A nanobody against a bacterial KilA-N domain-containing protein

The binder covered a patch of a bacterial KilA-N domain-containing protein made of two helical stretches and the loop between them. Leucine, isoleucine, proline and aromatic side chains made much of this surface nonpolar, with glutamates and lysines among them.

Target sequence: MAKITVQKTDVTILKINDTDYISLTDIAKYKTTDANAVIANWLRNRMTIEYLGLWEILYNPHFKPLEFEGFKKEAGLNAFTLSPQKWIETTCAIGIISKSGRYGGTFAHKDIAFKFASWISVEFELYIVKERIDSSN

Starting nanobody: EVQLVESGGGLVQAGGSLRLSCAASGSIGSILRGGWYRQAPGKQRVVVASIVRLGEIAYSNSVKGRFTISRDNAKNTVYLQMNSLKPEDTAVYYCWLYLEDMELYWGQGTQVTVSS

All structures and outcomes were computed, and none was checked by experiment. Numbering is sequential along each chain and follows no antibody scheme.

At the start, the binder's CDR1 placed Leu32 against target Leu58 and Arg33 along the loop backbone, while CDR2 gathered around target Pro61. Framework Tyr37, Arg45 and Trp106 met target Leu66, and CDR3 covered target Leu54, Ile57, Pro65, Phe68 and Glu69.

Mutant 1 changed valine 52 to isoleucine and alanine 58 to glycine, both in CDR2, and ranked higher than the start. Ile52 kept the contact with target Pro61 and also reached target Tyr59, while Gly58 only grazed target Pro61 and His62, where alanine had packed. The longer nonpolar reach may have helped, but neither replacement was tested alone. Both entered the running best.

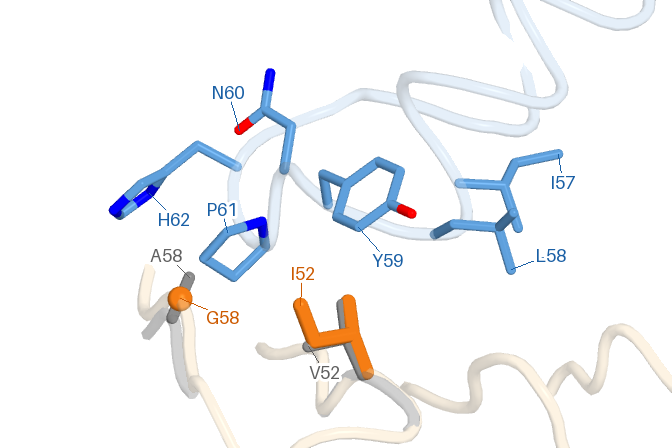
Valine 52 to isoleucine and alanine 58 to glycine, with old side chains gray, new ones orange, and target residues including Tyr59, Pro61 and His62 blue. Only one of the repeated predictions is pictured each time, with dashes for its possible hydrogen bonds; a bond that most other predictions lack is treated as absent in the text.

Mutant 2, arginine 33 to methionine in CDR1, ranked far higher. Arginine had hydrogen-bonded to the backbone of target Ile57, Asn60, Pro61 and Phe63. Methionine gave up those bonds and lay against target Ile57, Pro61 and Phe63. Binder Leu54 gained contact with target Tyr59 and binder Leu104 with target Pro65, while binder Ser50 lost its bond to the target backbone. A flexible, uncharged chain probably suited this site because burying a charge is costly. Met33 was carried forward.

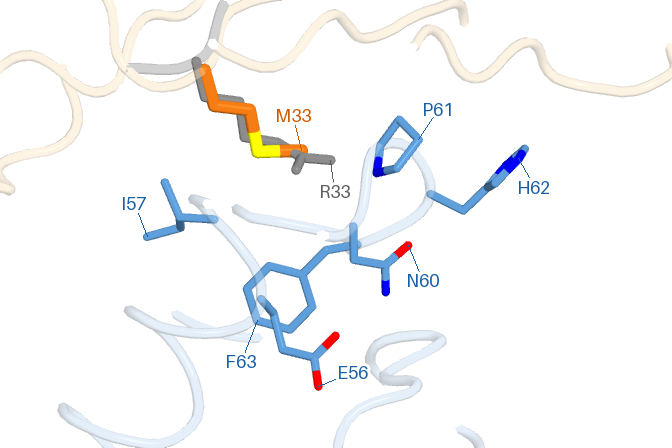
Arginine 33 to methionine beside target Ile57, Pro61 and Phe63.

Mutant 3, isoleucine 57 to leucine in CDR2, ranked far below the running best. The isoleucine had only brushed target Pro61 and His62, and leucine made no lasting contact. Binder Val47, Leu104 and Trp106 also came away from target Lys64, Pro65 and Leu66, respectively. Such distant losses suggested that the beta-branched isoleucine supported the binder's shape or placement.

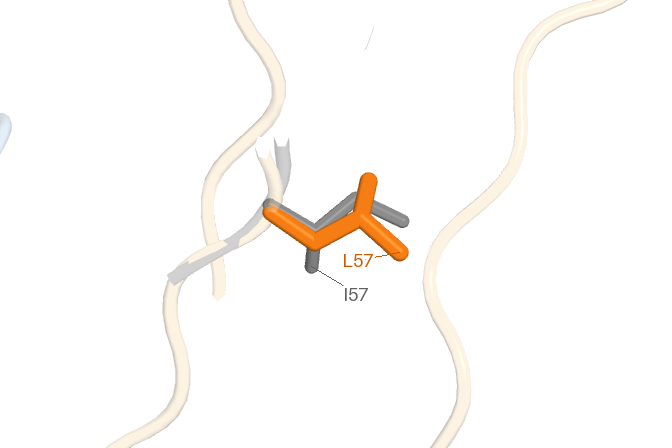
Isoleucine 57 to leucine, with the old binder laid onto the new pose and no target residue near enough to draw.

Mutant 4 combined isoleucine 57 to asparagine with leucine 104 to phenylalanine and was predicted to be very harmful. In CDR3, Leu104 had rested on target Pro65 and Glu69, but the mutant could not be placed reliably. The ring may have crowded that helix, or the loss of binder Ile57 may have been enough.

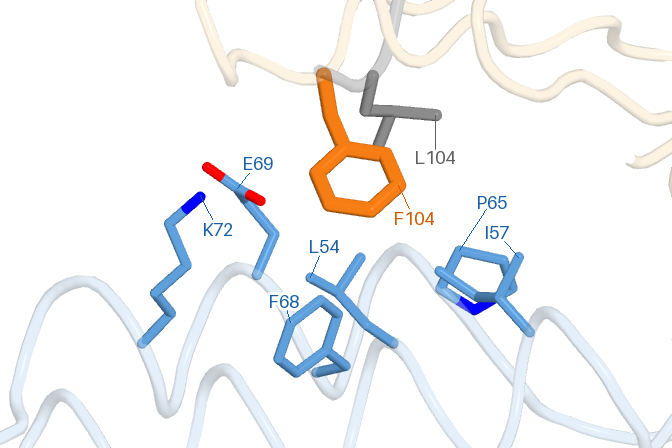
Leucine 104 to phenylalanine near target Pro65, Phe68 and Glu69.

Mutant 5, methionine 33 to leucine with tyrosine 59 to glutamine, ranked much lower. Met33 had fitted against target Ile57, Pro61 and Phe63, whereas the binder's CDR2 Tyr59 had only skimmed target His62. No dependable complex emerged, so a poorer fit of branched leucine remained only a possibility.

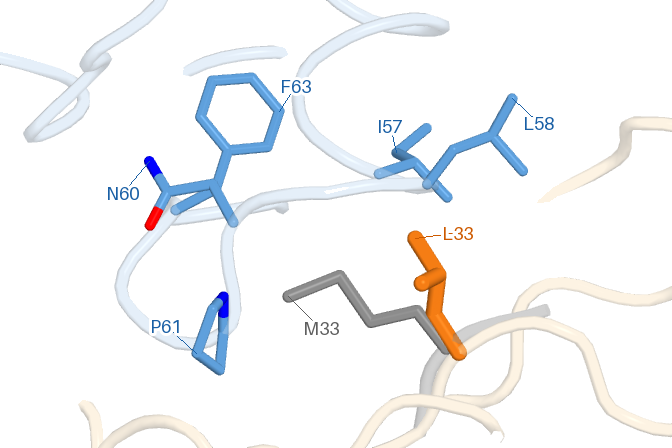
Methionine 33 to leucine, overlaid on the earlier pose, near target Ile57, Pro61 and Phe63.

In mutant 6, methionine 33 to arginine and glutamate 56 to arginine were together predicted to be strongly harmful. Arg33 recovered its backbone hydrogen bonds, as did binder Ser50. Arg56 in CDR2 stayed on target Pro61 and added a bond to the backbone of target Tyr59, but binder Tyr98 left target Phe68. As in mutant 2, the design with more hydrogen bonds to this backbone fared worse.

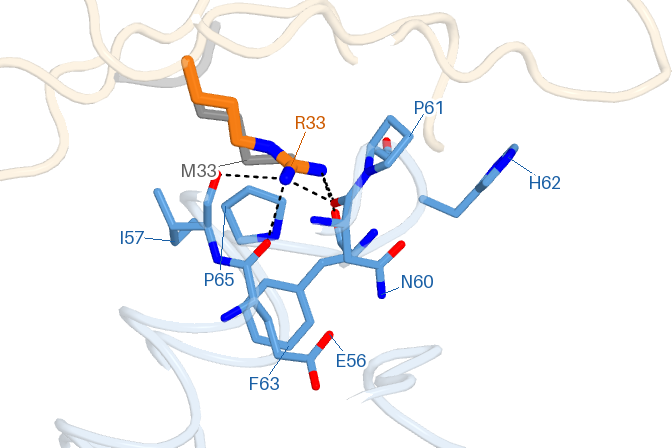
Methionine 33 to arginine beside target Glu56, Ile57, Asn60, Pro61 and Phe63.

Mutant 7 changed glycine 58 to tyrosine and tyrosine 98 to aspartate, and ranked far lower, with no trustworthy pose. In CDR3, Tyr98 had covered target Ile57, Pro65 and Phe68 and hydrogen-bonded to target Glu69. Aspartate would remove the ring and bring a negative charge near that glutamate, though new bulk at binder position 58 could also have interfered.

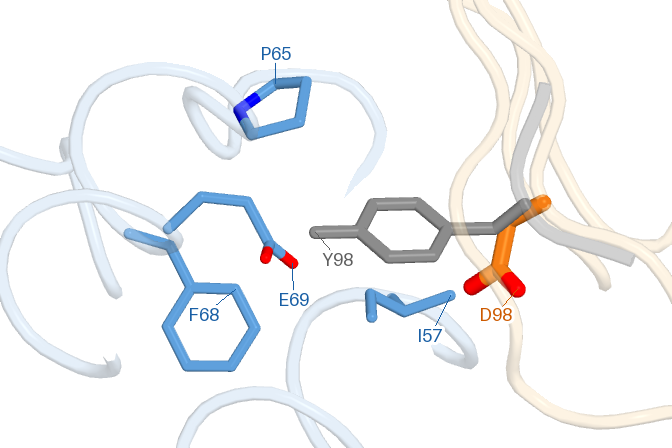
Tyrosine 98 to aspartate, overlaid on the earlier pose, with target Ile57, Pro65, Phe68 and Glu69.

Serine 50 to phenylalanine, mutant 8, was predicted to be very harmful. This small CDR2 residue had lightly touched target Pro61, and with phenylalanine the binder's placement became uncertain. There was probably too little room for a ring beside the target loop.

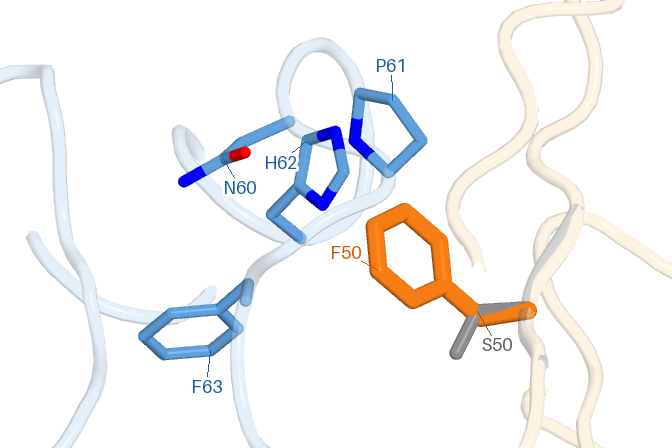
Serine 50 to phenylalanine, overlaid on the earlier pose, by target Pro61, His62 and Phe63.

Mutant 9 paired glycine 34 to glutamine with isoleucine 52 to asparagine and ranked higher. Position 34 in CDR1 made no stable target contact before or after. Asn52 traded packing on target Tyr59 and Pro61 for light touches from target Ile57 through Pro61. Binder Leu32 reached target Ile57, and binder Met102 gained a backbone hydrogen bond to target Lys72. Against that, binder Met33 left target Phe63, binder Tyr98 left target Pro65, and binder Glu103 approached the like-charged target Glu69. These mixed changes did not clearly explain the gain. Both replacements joined the running best.

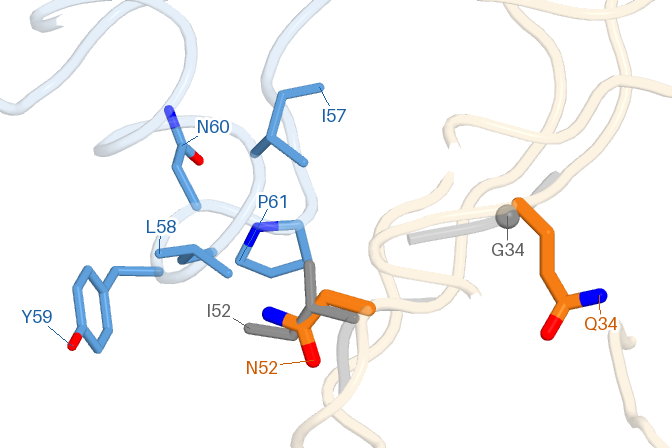
Isoleucine 52 to asparagine and glycine 34 to glutamine, with target Ile57 through Pro61.

Mutant 10, serine 50 to lysine, ranked far lower. Serine had sat just within reach of target Pro61 and Phe63, and lysine yielded no reliable arrangement. Taken with the phenylalanine result, this pointed to a limit on size.

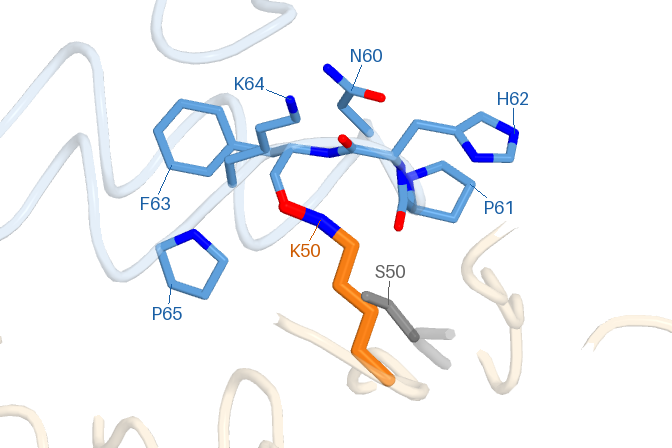
Serine 50 to lysine beside target Asn60 through Pro65.

Mutant 11, leucine 32 to aspartate with leucine 54 to aspartate, was predicted to do great harm. Binder Leu32 had covered target Ile57 and Leu58, and binder Leu54 had covered target Tyr59. The mutant's pose was unresolved, plausibly because carboxylates pay heavily to leave water for a nonpolar surface.

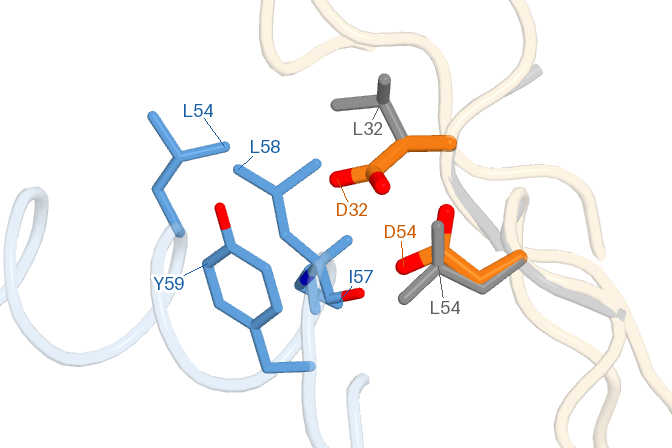
Leucines 32 and 54 to aspartate, overlaid on the earlier pose, near target Ile57, Leu58 and Tyr59.

With glutamate 56 to asparagine and tyrosine 98 to alanine, mutant 12 ranked lower. Asn56 preserved the contact with target Pro61. Ala98 still touched target Ile57 but lost target Phe68 and the hydrogen bonds to target Glu69 and Lys72. Although binder Met102 picked up target Phe68, the missing tyrosine seemed the likelier cause.

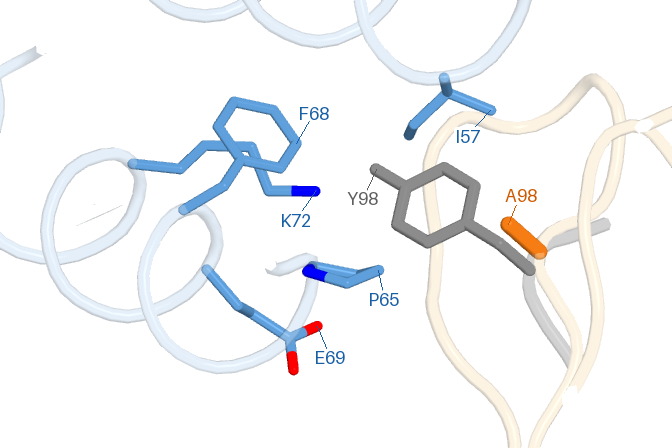
Tyrosine 98 to alanine among target Ile57, Phe68, Glu69 and Lys72.

Mutant 13 carried methionine 33 to tyrosine and leucine 104 to histidine, and ranked much lower. The old side chains had lain on target Ile57 and Pro61, and on target Pro65 and Glu69, respectively. Stiffer, more polar rings may have fitted either site badly, but no credible pose was available to show it.

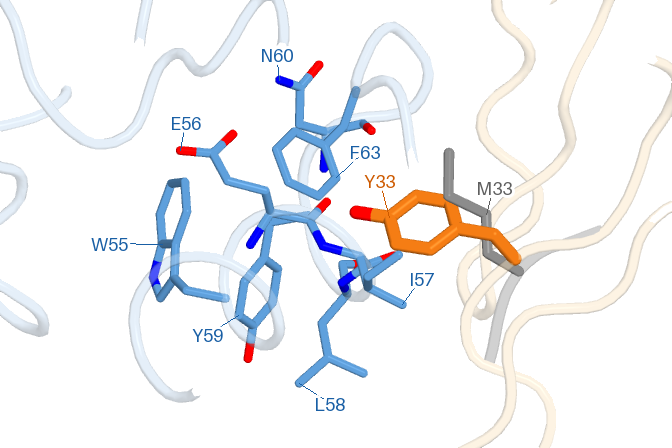
Methionine 33 to tyrosine, overlaid on the earlier pose, near target Ile57, Asn60 and Phe63.

Mutant 14, methionine 102 to glycine in CDR3, was predicted to be harmless, ranking about level. Packing on target Leu54 disappeared, as did the bond from binder Tyr98 to target Glu69, but the backbone hydrogen bond to target Lys72 survived. The side chain therefore seemed dispensable. The running best kept Met102.

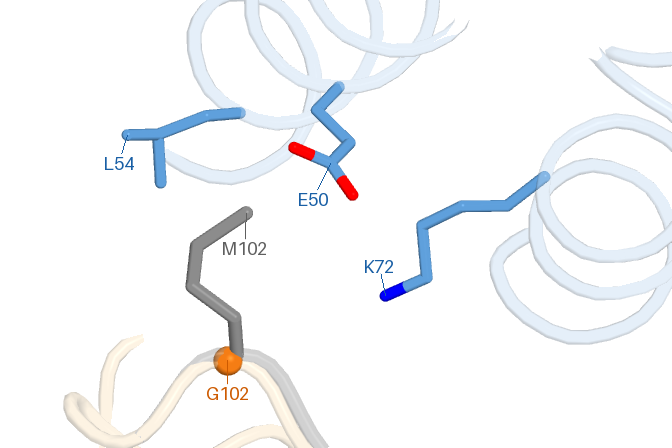
Methionine 102 to glycine near target Glu50, Leu54 and Lys72.

Mutant 15 joined asparagine 52 to leucine with methionine 102 to glycine and ranked far lower, without a convincing pose. Since Gly102 alone had been tolerated, suspicion fell on leucine, which replaced a polar amide beside target Ile57 through Pro61.

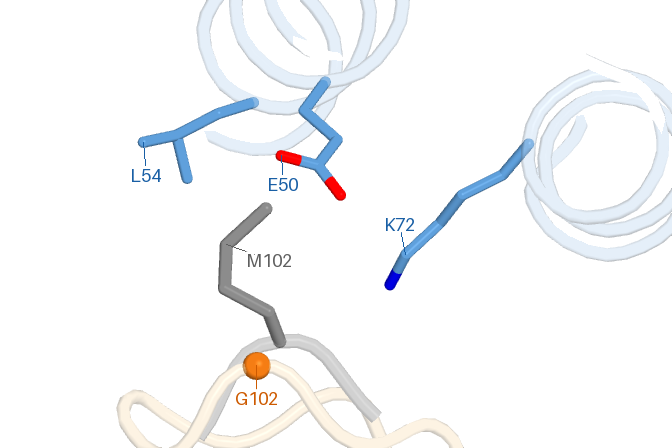
Methionine 102 to glycine in mutant 15, overlaid on the earlier pose, with target Glu50, Leu54 and Lys72.

Asparagine 52 to alanine, mutant 16, was predicted to be very harmful. Alanine settled against target Pro61 and binder Met33 regained target Phe63, while binder Leu32 lost target Leu58. The contacts hardly explained so large a drop. Despite its light touch on the target, asparagine may have helped shape the binder's loops.

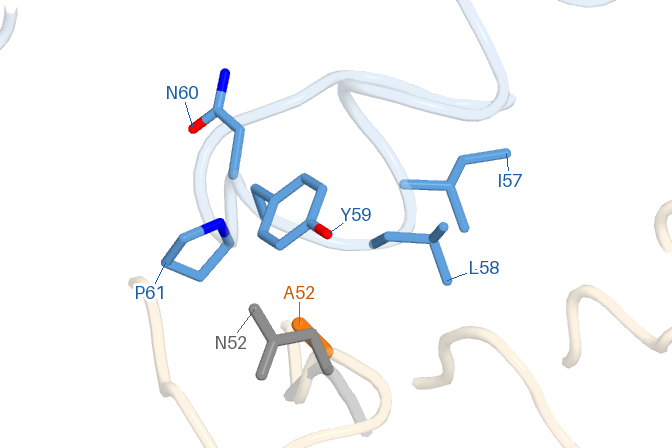
Asparagine 52 to alanine beside target Ile57 through Pro61.

Mutant 17, asparagine 52 to isoleucine with methionine 102 to glycine, ranked far lower and could not be positioned with confidence. Isoleucine had earlier fitted against target Tyr59 and Pro61, when the binder had Gly34 and Met102. The preference at position 52 may thus have depended on other residues, perhaps Gln34.

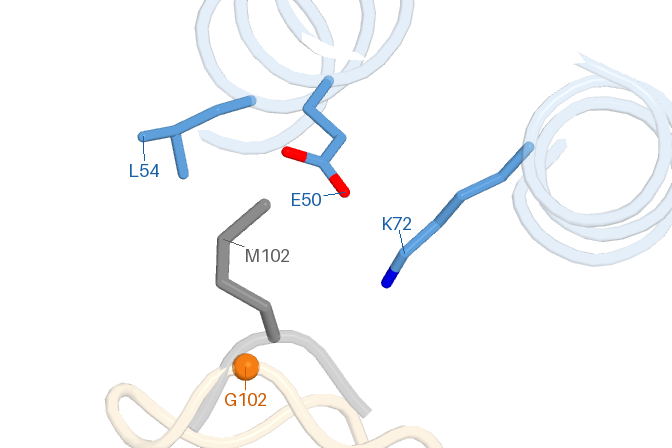
Methionine 102 to glycine in mutant 17, overlaid on the earlier pose, with target Glu50, Leu54 and Lys72.

Mutant 18 changed isoleucine 57 to methionine and leucine 104 to asparagine, and was predicted to be strongly harmful. Met57 still grazed target Pro61 and His62, while Asn104 kept target Glu69 but lost target Pro65. Binder Ser50 regained its bond to the target backbone, yet binder Leu32 left target Ile57, and binder Tyr37 and Tyr98 lost bonds to target Glu67 and Glu69, respectively. Either replacement could have loosened the modelled fit.

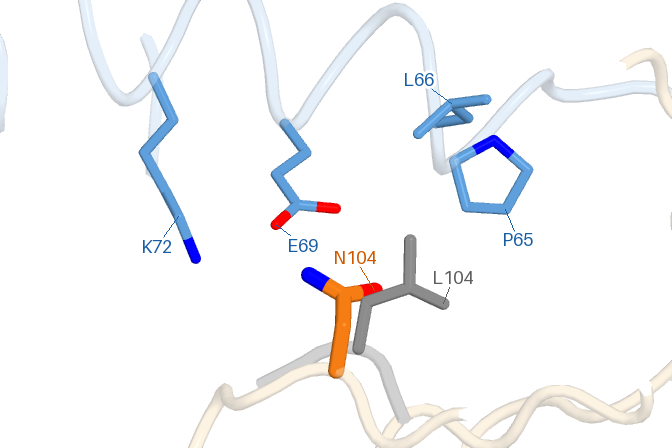
Leucine 104 to asparagine near target Pro65, Leu66, Glu69 and Lys72.

The best design overall was mutant 9, which ranked far above the start and had a confidently predicted interface. It differed from the start by arginine 33 to methionine, glycine 34 to glutamine, valine 52 to asparagine and alanine 58 to glycine.

Final sequence: EVQLVESGGGLVQAGGSLRLSCAASGSIGSILMQGWYRQAPGKQRVVVASINRLGEIGYSNSVKGRFTISRDNAKNTVYLQMNSLKPEDTAVYYCWLYLEDMELYWGQGTQVTVSS

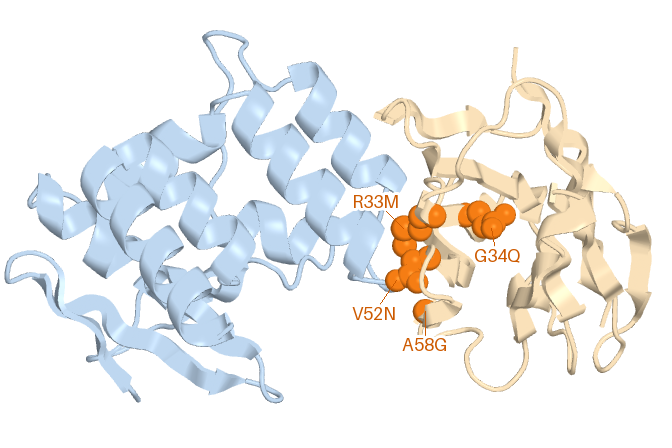
The whole final complex, with the target pale blue, the binder pale orange and side chains that differ from the start as orange spheres.

Against this target, the predictions favored nonpolar cover for target Ile57, Leu58, Tyr59 and Pro61, supplied by binder Leu32, Leu54 and, most clearly, Met33. Along the second helical stretch they favored binder Tyr98, pairing a ring on target Phe68 with hydrogen bonds to target Glu69 and Lys72, and binder Leu104 on target Pro65. The evidence for the leucines and the tyrosine came only from paired replacements. Binder Tyr37, Arg45, Val47, Trp96 and Trp106 held target Lys64 through Glu67 and were never varied.

The predictions also favored binder residues with little direct contact: a small Ser50, a beta-branched Ile57, and Asn52 in the company of Gln34. The side chain at binder position 102 could be spared. They argued against arginine at binder position 33 despite its hydrogen bonds, against bulk at position 50, and, less directly, against acidic residues facing the target's nonpolar patch.